Reading the interface of an antibody Fv and a DUF5076 protein

The starting design is an antibody Fv that sits, mainly through its VH loops, against helices and neighbouring loops of a DUF5076 domain-containing protein from Cyanobacteriota. All structures and binding effects here are computed, not measured, and may be mistaken.

Target: MTSVDNERPDNLMPTLLEIRDSGQCRTLEFSCVVNTLKTTGHEDVAVWLENHQASYHEIVTQDFAQWLKDHFPDEPESIAQDAAAATGLDMPEDSFS

Starting design: VH: QVQLVQSGAEVKKPGASVKVSCKAFGYRFLISMMHWVRQAPGQGLEWVGWIFPYTGRTNYAQKFQGRVTMTRDTSISTAYMELSRLRSDDTAVYYCARLNGDIVALDIWGQGTMVTVSS VL: DIQMTQSPSSVSASVGDRVTIACRASESINNKLNWYQQRPGKAPQLLIYAASSLHSGVPSRFSGSGSGTDFTLTINSLQPEDFATYYCQQSYVDSLTFGGGTKLEIK

Here is the predicted structure of the unmutated complex.
């Protein structure tokens, strides 16, 4: 048990990526995402998100979107377009070179 | 073009293991789930499991738990399926297929790898 | 596990005919139902996703309908290249399951 219940899990962003790329849920569908996390062995992430539901929209539209840009900087426009579609972001300014 | 190219046919004896490879071309291997599906001669399609290449996380059909291992090498965009303790009813064509998460369907399939298990 | 039941197991038809293939899920899968075509000796190919959406390049003579537990694939005017085996597949959960297949043969 962590000493601070609101600490963000280290695996939050890779786990959100798995859920998105499985296609089981739109990433902004909070209840679907939490439910899928519980049935796929991510109970600890699911519980953490339930305790941070008010922040979920920001977690996805800002933090997850930025995490994708950071970890896939040379990403073809398809990944960036998928993030924009799921999170409401505009098309990326830079194209893959 | 976008395609999946699988390793060649294999003939094995009961009790052996087989490892089938699936090399991806033309798309982002890391962020697309790879499914494995088999088809025994004259039979239908049977789901074996999936791997998510970014994390290496897997999910296997119950009947293959303990006998199948799915791995990947991200540096060469290749997924692997290893099936151990082979028996005659494992004779099948083994397919890899990419899940397109936007449409939630297997939109690109490898050509298949025939694995024959004979005593 | 979600069981997928396909019927009929085979059908004989002529070029120009309309054919309907049924698929039933053991529990509701909303619209998370895909259809695949497999020609002899070839890998399956995606035809329809999300119950009724045609995959890119699929001729408009193919259509899908249904939601919940009951789904159909319809081919409105059979062409020679349509003689193949057709599979339904649920994607409601990531542990996929397929129907048993329907073989469409030339009469």
């Amino acid at each position: 048990m962590t000493s601070v219940d609101n600490e963000r899990p280290d695996n939050l962003m890779p786990t959100l990526l798995e859920i998105r790329d499985s296609g089981q849920c739109r990433t902004l569908e909070f209840s679907c995402v939490v439910n899928t996390l519980k049935t796929t062995g991510h109970e600890d992430v699911a519980v953490w998100l339930e305790n941070h539901q008010a922040s979920y929209h920001e977690i996805v539209t800002q933090d997850f979107a930025q995490w994708l840009k950071d970890h896939f900087p040379d990403e073809p426009e398809s990944i960036a377009q998928d993030a924009a579609a799921a999170t409401g972001l505009d098309m990326p300014e830079d194209s893959f070179s | 073009q976008v395609q999946l190219v699988q390793s060649g046919a294999e003939v094995k004896k009961p009790g052996a293991s087989v490892k089938v490879s699936c090399k991806a071309f033309g798309y982002r291997f890391l962020i697309s789930m790879m499914h494995w599906v088999r088809q025994a001669p004259g039979q239908g399609l049977e789901w074996v499991g999936w791997i998510f290449p970014y994390t290496g996380r897997t999910n296997y059909a119950q009947k293959f738990q303990g006998r199948v291992t799915m791995t990947r090498d991200t540096s060469i965009s290749t997924a692997y399926m290893e099936l151990s303790r082979l028996r005659s009813d494992d004779t099948a064509v083994y397919y890899c297929a990419r899940l397109n998460g936007d449409i939630v369907a297997l939109d690109i399939w490898g050509q298949g790898t025939m694995v024959t298990v004979s005593s | 596990d979600i069981q997928m039941t396909q019927s009929p197991s085979s059908v004989s038809a002529s070029v120009g005919d309309r054919v309907t293939i049924a698929c039933r899920a053991s529990e509701s899968i909303n619209n998370k139902l895909n259809w695949y075509q497999q020609r002899p000796g070839k890998a399956p190919q995606l035809l329809i996703y999300a119950a009724s959406s045609l995959h890119s390049g699929v001729p408009s003579r193919f259509s899908g309908s249904g939601s919940g537990t009951d789904f159909t694939l319809t081919i409105n005017s059979l062409q020679p290249e349509d003689f193949a085996t057709y599979y339904c597949q649920q994607s409601y959960v990531d542990s996929l399951t397929f129907g048993g297949g329907t073989k469409l043969e030339i009469k």

Numbering runs sequentially along each chain. Binder residues carry VH or VL, and all others are the target's.

In CDR-H1, VH R28 forms a salt bridge with E75, VH I31 touches F72 and VH M33 meets S22. In CDR-H2, VH F52 and VH Y54 lie around L17, while VH R57 pairs with E18. CDR-H3 rests on S22 and G23, and VL D94 touches Q24. Each design is compared with the parent sequence, meaning the best so far.

VH Y54 lies against P14, L17, W67 and F72. Is VH Y54→F a favourable edit?

Prediction: No, unfavourable. The edit removes only a hydroxyl, but the design has no reliable modelled pose, so contacts cannot explain the loss. The parent sequence stays.

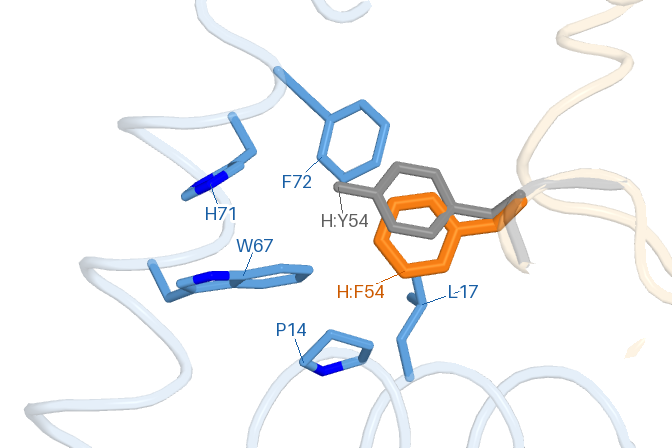
VH Y54→F overlaid on the parent pose near P14, L17, W67 and F72, with the old side chain gray, the new orange and target residues blue. Each close-up shows one of several predicted models, with close polar atoms joined by dashes; the text goes by what most predictions agree on, which may be fewer bonds.

VH I31 touches F72. Would VH I31→R disrupt binding?

Prediction: No, it greatly enhances predicted binding, and this design becomes the parent sequence. The pose shifts, and arginine lies along L17, F72 and E75, forming salt bridges with D21 and E75. Those attractions probably outweigh repulsion from nearby R20.

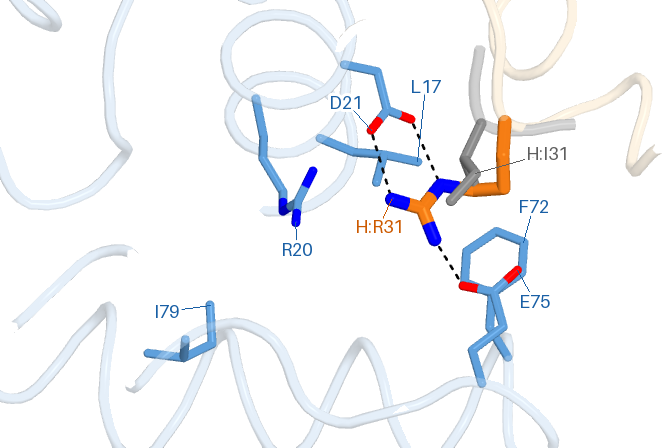
VH I31→R beside target L17, R20, D21, F72 and E75.

VH R31 now holds those salt bridges, and VH L99 rests on S22. With VH R31→S + VH L99→Q, would the complex be more or less stable?

Prediction: Far less stable, with no dependable pose. Losing arginine's reach and charge is a plausible cause, but the two edits cannot be separated.

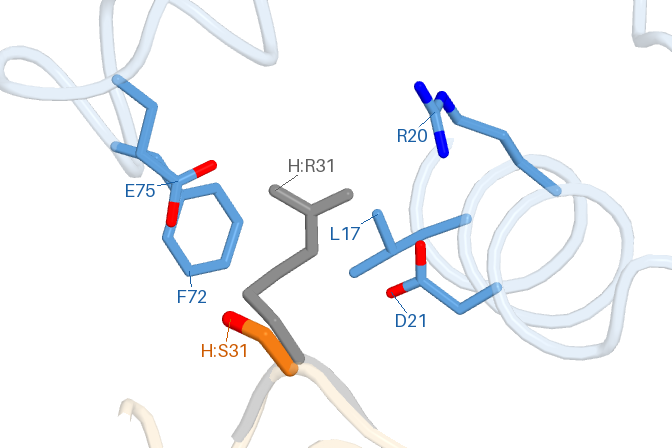
VH R31→S overlaid on the parent pose near target L17, D21, F72 and E75.

VH R31→T alone replaces the side chain that meets L17, D21, F72 and E75. Would this design bind more weakly than the parent sequence, or more strongly?

Prediction: Much more weakly, most likely. Threonine still touches L17 and F72 but forms no salt bridges, suggesting that nonpolar contact alone is insufficient here.

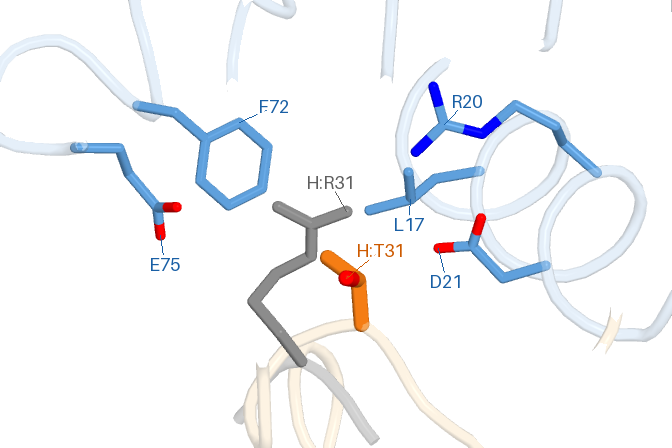
VH R31→T beside target L17, D21, F72 and E75.

VH R31 pairs with D21 and E75, while VL V93 only grazes Q24. Is it true that VH R31→Y + VL V93→R would leave binding unaffected?

Prediction: No, computed binding drops sharply, and the pose is uncertain. Tyrosine offers bulk without positive charge, which may explain the drop, though the VL edit could contribute.

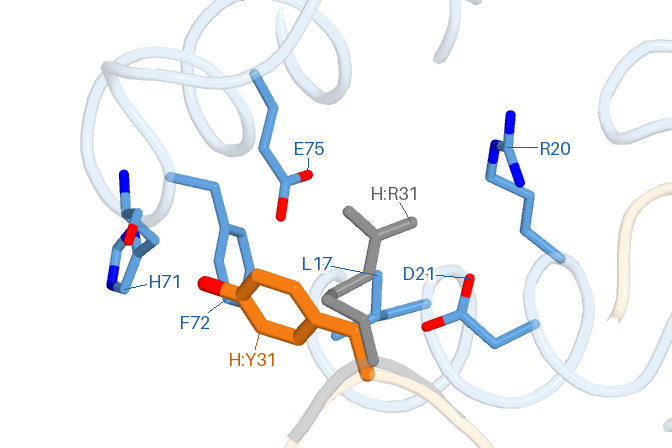
VH R31→Y overlaid on the parent pose near target D21, H71, F72 and E75.

VL Y92 makes only glancing contact with Q24. Does VL Y92→F compromise recognition?

Prediction: No, recognition is essentially unaffected. Phenylalanine brushes Q24 just as lightly, so the hydroxyl seems to matter little. The parent sequence keeps tyrosine.

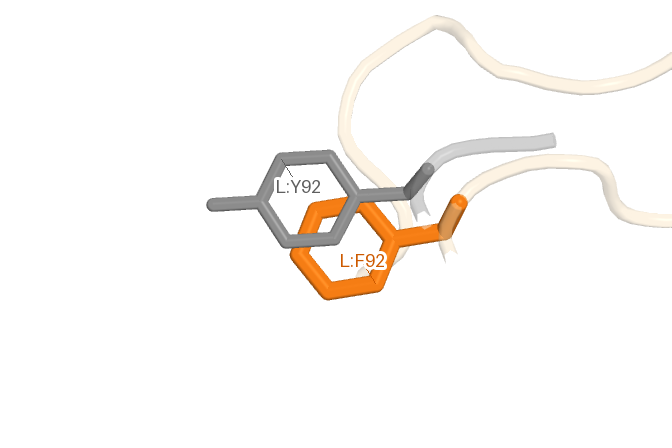
VL Y92→F, with no target residue close enough to draw.

VH L99 sits against S22 from CDR-H3. Would you call VH L99→H favourable?

Prediction: No, unfavourable. Histidine keeps the S22 contact and hydrogen-bonds to the backbone of D21. The VH M33 backbone also gains a hydrogen bond to D21, while VH F52 loses its contact there. The new bonds may not repay the lost packing and the cost of taking polar groups out of water.

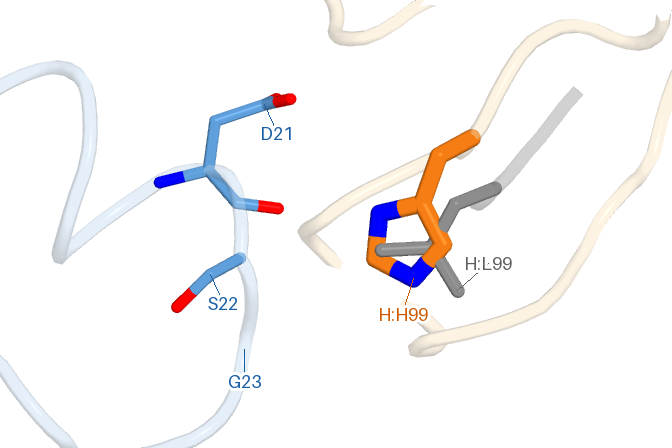
VH L99→H beside target D21, S22 and G23.

VH G101, also in CDR-H3, skims D21 and G23. Would VH G101→D disrupt binding?

Prediction: Yes, modelled binding suffers. Aspartate gains a salt bridge with R20 but presses against the negatively charged D21. That repulsion, or the loss of glycine's flexibility, may outweigh the gain.

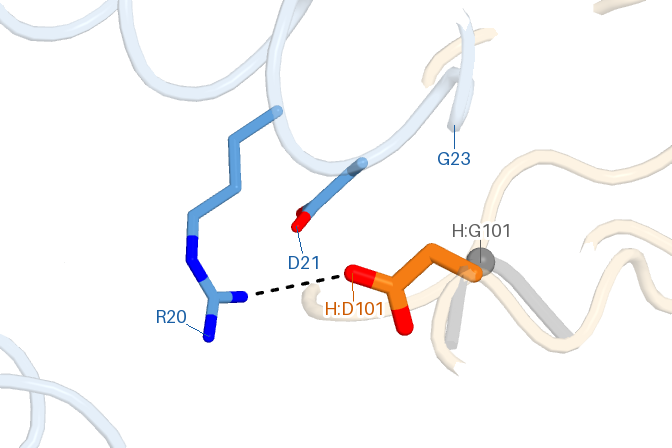
VH G101→D beside target R20, D21 and G23.

VH R31 forms a salt bridge with D21, which VH G101 hardly reaches. Would VH R31→Y + VH G101→S make the complex more or less stable?

Prediction: Much less stable, with no trustworthy pose. Both designs carrying this tyrosine fare badly, which points toward the missing arginine, although neither tests the edit alone.

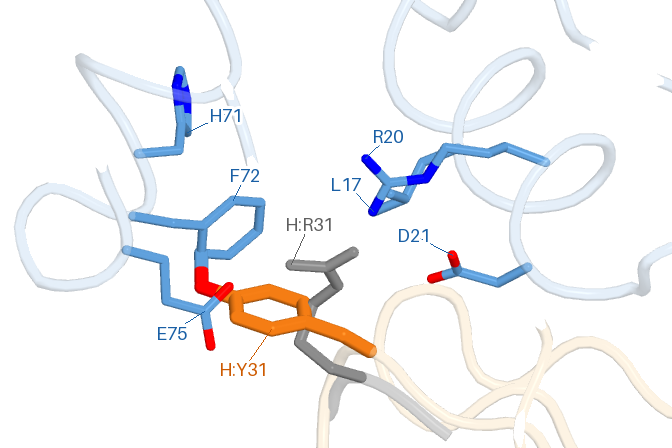
VH R31→Y beside target L17, D21, H71, F72 and E75.

In the parent sequence, VH F52 covers L17, E18 and D21, and VH R31 shares L17 and D21. Would VH R31→N + VH F52→S weaken or strengthen binding?

Prediction: Binding is expected to be far weaker. No clear pose emerges, but two short polar side chains plausibly give up both charge pairing and packing on this helix.

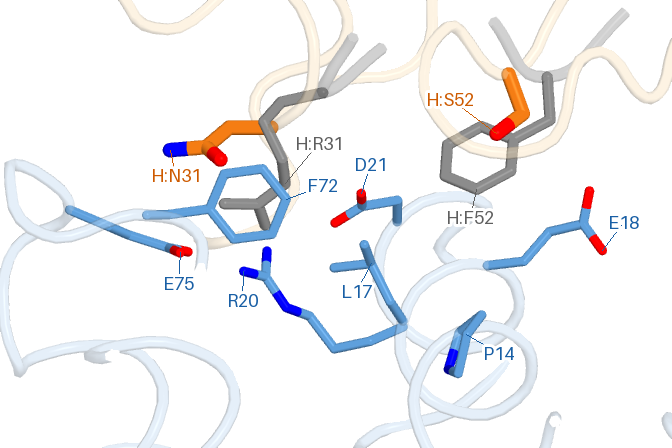
VH R31→N + VH F52→S beside target L17, E18, D21, F72 and E75.

VH F52→L replaces the ring over L17, E18 and D21 with another hydrophobic group. Would binding be unaffected?

Prediction: No, predicted binding falls steeply. Leucine reaches E18 and D21 but not L17. The pose shifts, VH R31 loses L17, VH Y54 loses P14, and VL D94 approaches the like-charged E18. The broad ring probably helps seat its neighbours.

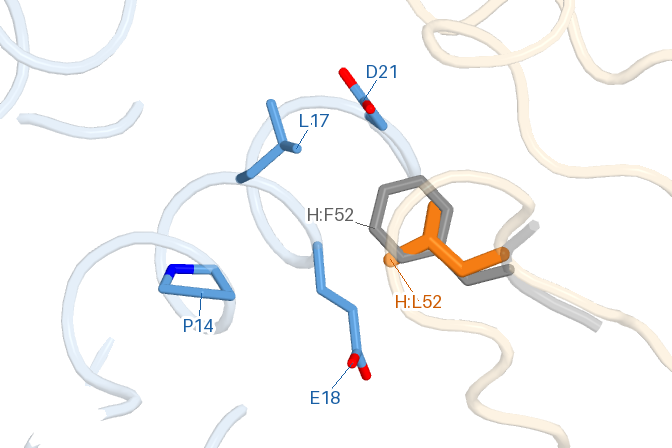
VH F52→L beside target P14, L17, E18 and D21.

VH F52 rests on L17, E18 and D21, and the VL D94 backbone hydrogen-bonds to Q24. Does VH F52→K + VL D94→Q compromise recognition?

Prediction: Yes, severely, and the pose is unresolved. Despite the acidic residues nearby, lysine may be a poor substitute for a ring. The share due to the VL edit is unknown.

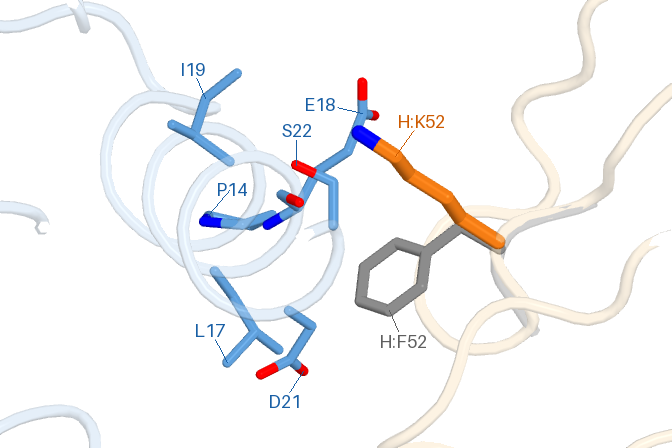
VH F52→K overlaid on the parent pose near target L17, E18, D21 and S22.

VH Y54 still contacts P14, L17, W67 and F72, now in a parent sequence carrying VH R31. Is VH Y54→F favourable in this setting?

Prediction: Yes, favourable, and the edit is carried forward. Phenylalanine keeps the same partners, so the contacts do not explain why an edit that hurt the starting design helps here. Perhaps the pose adopted with VH R31 leaves this nonpolar patch less hospitable to a hydroxyl.

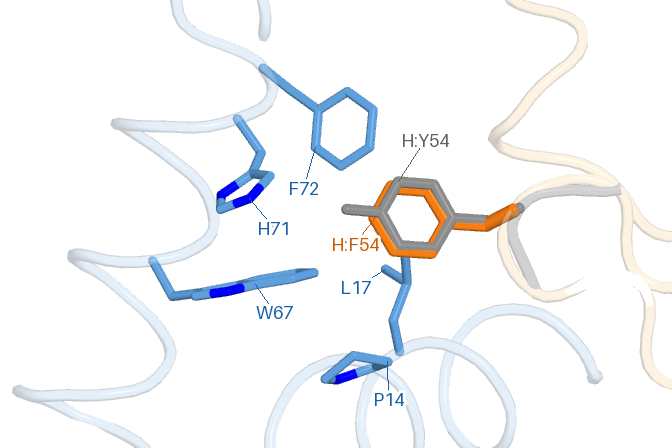
VH Y54→F beside target P14, L17, W67, H71 and F72.

VH R28 touches F72 and forms a salt bridge with E75, while VH M33 meets E18 and S22. With VH R28→T + VH M33→F, would the complex be more or less stable?

Prediction: More stable, and both edits join the parent sequence. Threonine touches and hydrogen-bonds to E75, and phenylalanine spans E18, D21 and S22. VH R31 loses its packing and salt bridge with E75. Wider coverage of the helix may compensate, but neither edit can be credited alone.

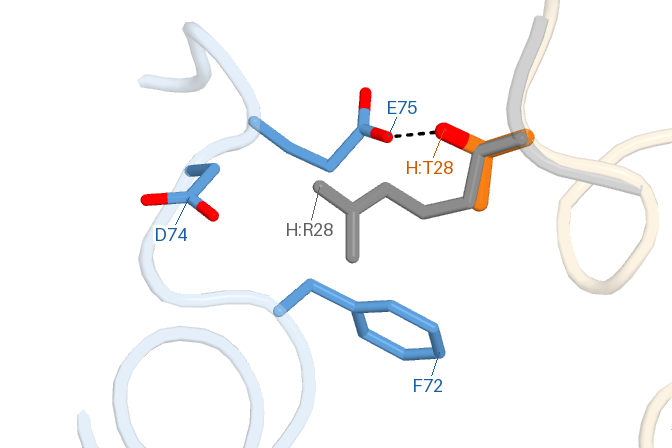
VH R28→T beside target F72, D74 and E75.

VH L99 still leans on S22. Would the VH L99→Y design bind more weakly or more strongly?

Prediction: Probably neither, as computed binding is roughly equal. Tyrosine keeps the contact and adds a hydrogen bond to the S22 backbone, which may merely replace one with water. Leucine stays.

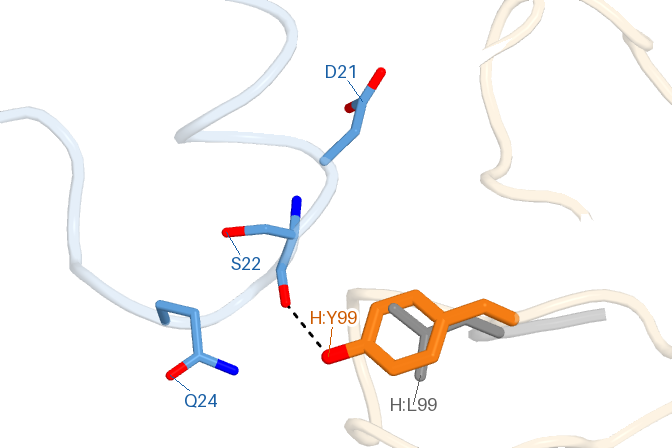
VH L99→Y beside target D21, S22 and Q24.

VH F52 lies across L17, E18 and D21. Is it true that VH F52→Y would leave binding unaffected?

Prediction: Yes, modelled binding is essentially unchanged. Tyrosine preserves those contacts and hydrogen-bonds to D21, suggesting that the ring matters more than the added bond. Phenylalanine stays.

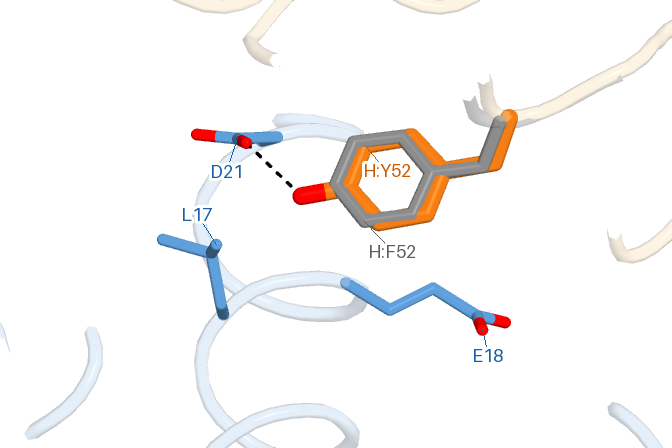
VH F52→Y beside target L17, E18 and D21.

VL S91, in CDR-L3, scarcely reaches Q24. Does VL S91→G compromise recognition?

Prediction: No, recognition is about the same. Glycine makes no lasting target contact, and serine probably had little to lose. The edit is not kept.

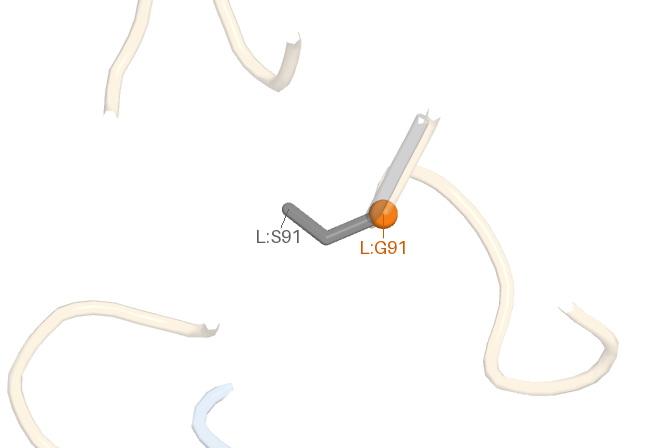
VL S91→G, with no target residue near enough to show.

VL S91→D puts a negative charge where serine brushes Q24. Is this a favourable edit?

Prediction: Neutral, neither favourable nor harmful. Aspartate has no persistent contact and is presumably too far from the target's charges to matter. The parent sequence stands.

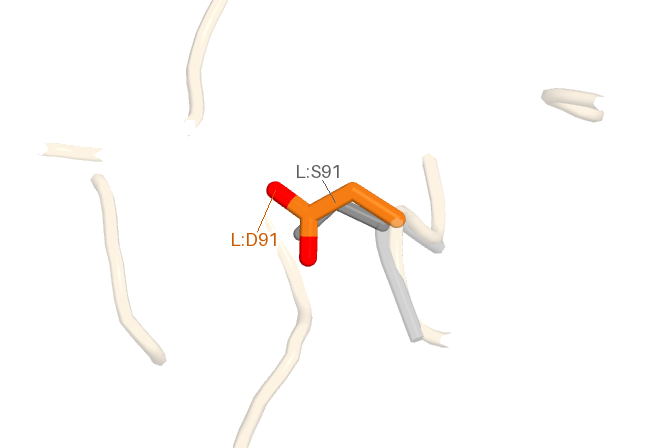
VL S91→D, with no target residue close enough to draw.

The best design overall carries VH R28→T + VH I31→R + VH M33→F + VH Y54→F, with VL unchanged. It is predicted to bind far better than the starting design, and its interface is modelled with confidence.

Final design: VH: QVQLVQSGAEVKKPGASVKVSCKAFGYTFLRSFMHWVRQAPGQGLEWVGWIFPFTGRTNYAQKFQGRVTMTRDTSISTAYMELSRLRSDDTAVYYCARLNGDIVALDIWGQGTMVTVSS VL: DIQMTQSPSSVSASVGDRVTIACRASESINNKLNWYQQRPGKAPQLLIYAASSLHSGVPSRFSGSGSGTDFTLTINSLQPEDFATYYCQQSYVDSLTFGGGTKLEIK

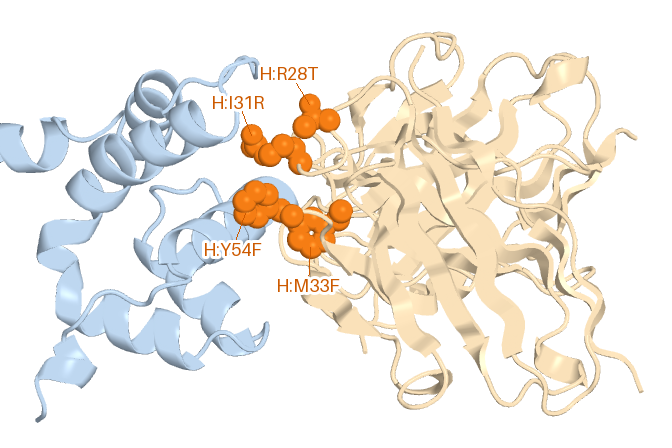
The whole final complex, with the target pale blue, the binder pale orange and side chains that differ from the start as orange spheres.

The predictions favour a binder that combines positive charge with aromatic packing along the target helix from P14 to S22. The clearest preference is for VH R31, which in the final design lies against L17 and F72 and forms salt bridges with D21 and E77. VH 52 needs a ring, either phenylalanine or tyrosine. VH F54 suits the patch of P14, L17, W67, H71 and F72, but beats tyrosine only with VH R31 present. VH T28 at E75 and VH F33 over E18, D21 and S22 are favoured as a pair.

Around this core, VH 99 accepts leucine or tyrosine against S22. VH R57 pairs with E18 and hydrogen-bonds to H42 and the T40 backbone, VH L30 touches F72, and VH V104 meets G23, though no edit tests these three. The single edits at VL 91 and VL 92 make little difference.

The predictions argue against uncharged residues at VH 31, non-aromatic ones at VH 52, histidine at VH 99 and aspartate at VH 101, beside D21. They also suggest that an extra hydrogen bond or salt bridge is not enough by itself, and should be weighed against the packing it disturbs and the charges around it.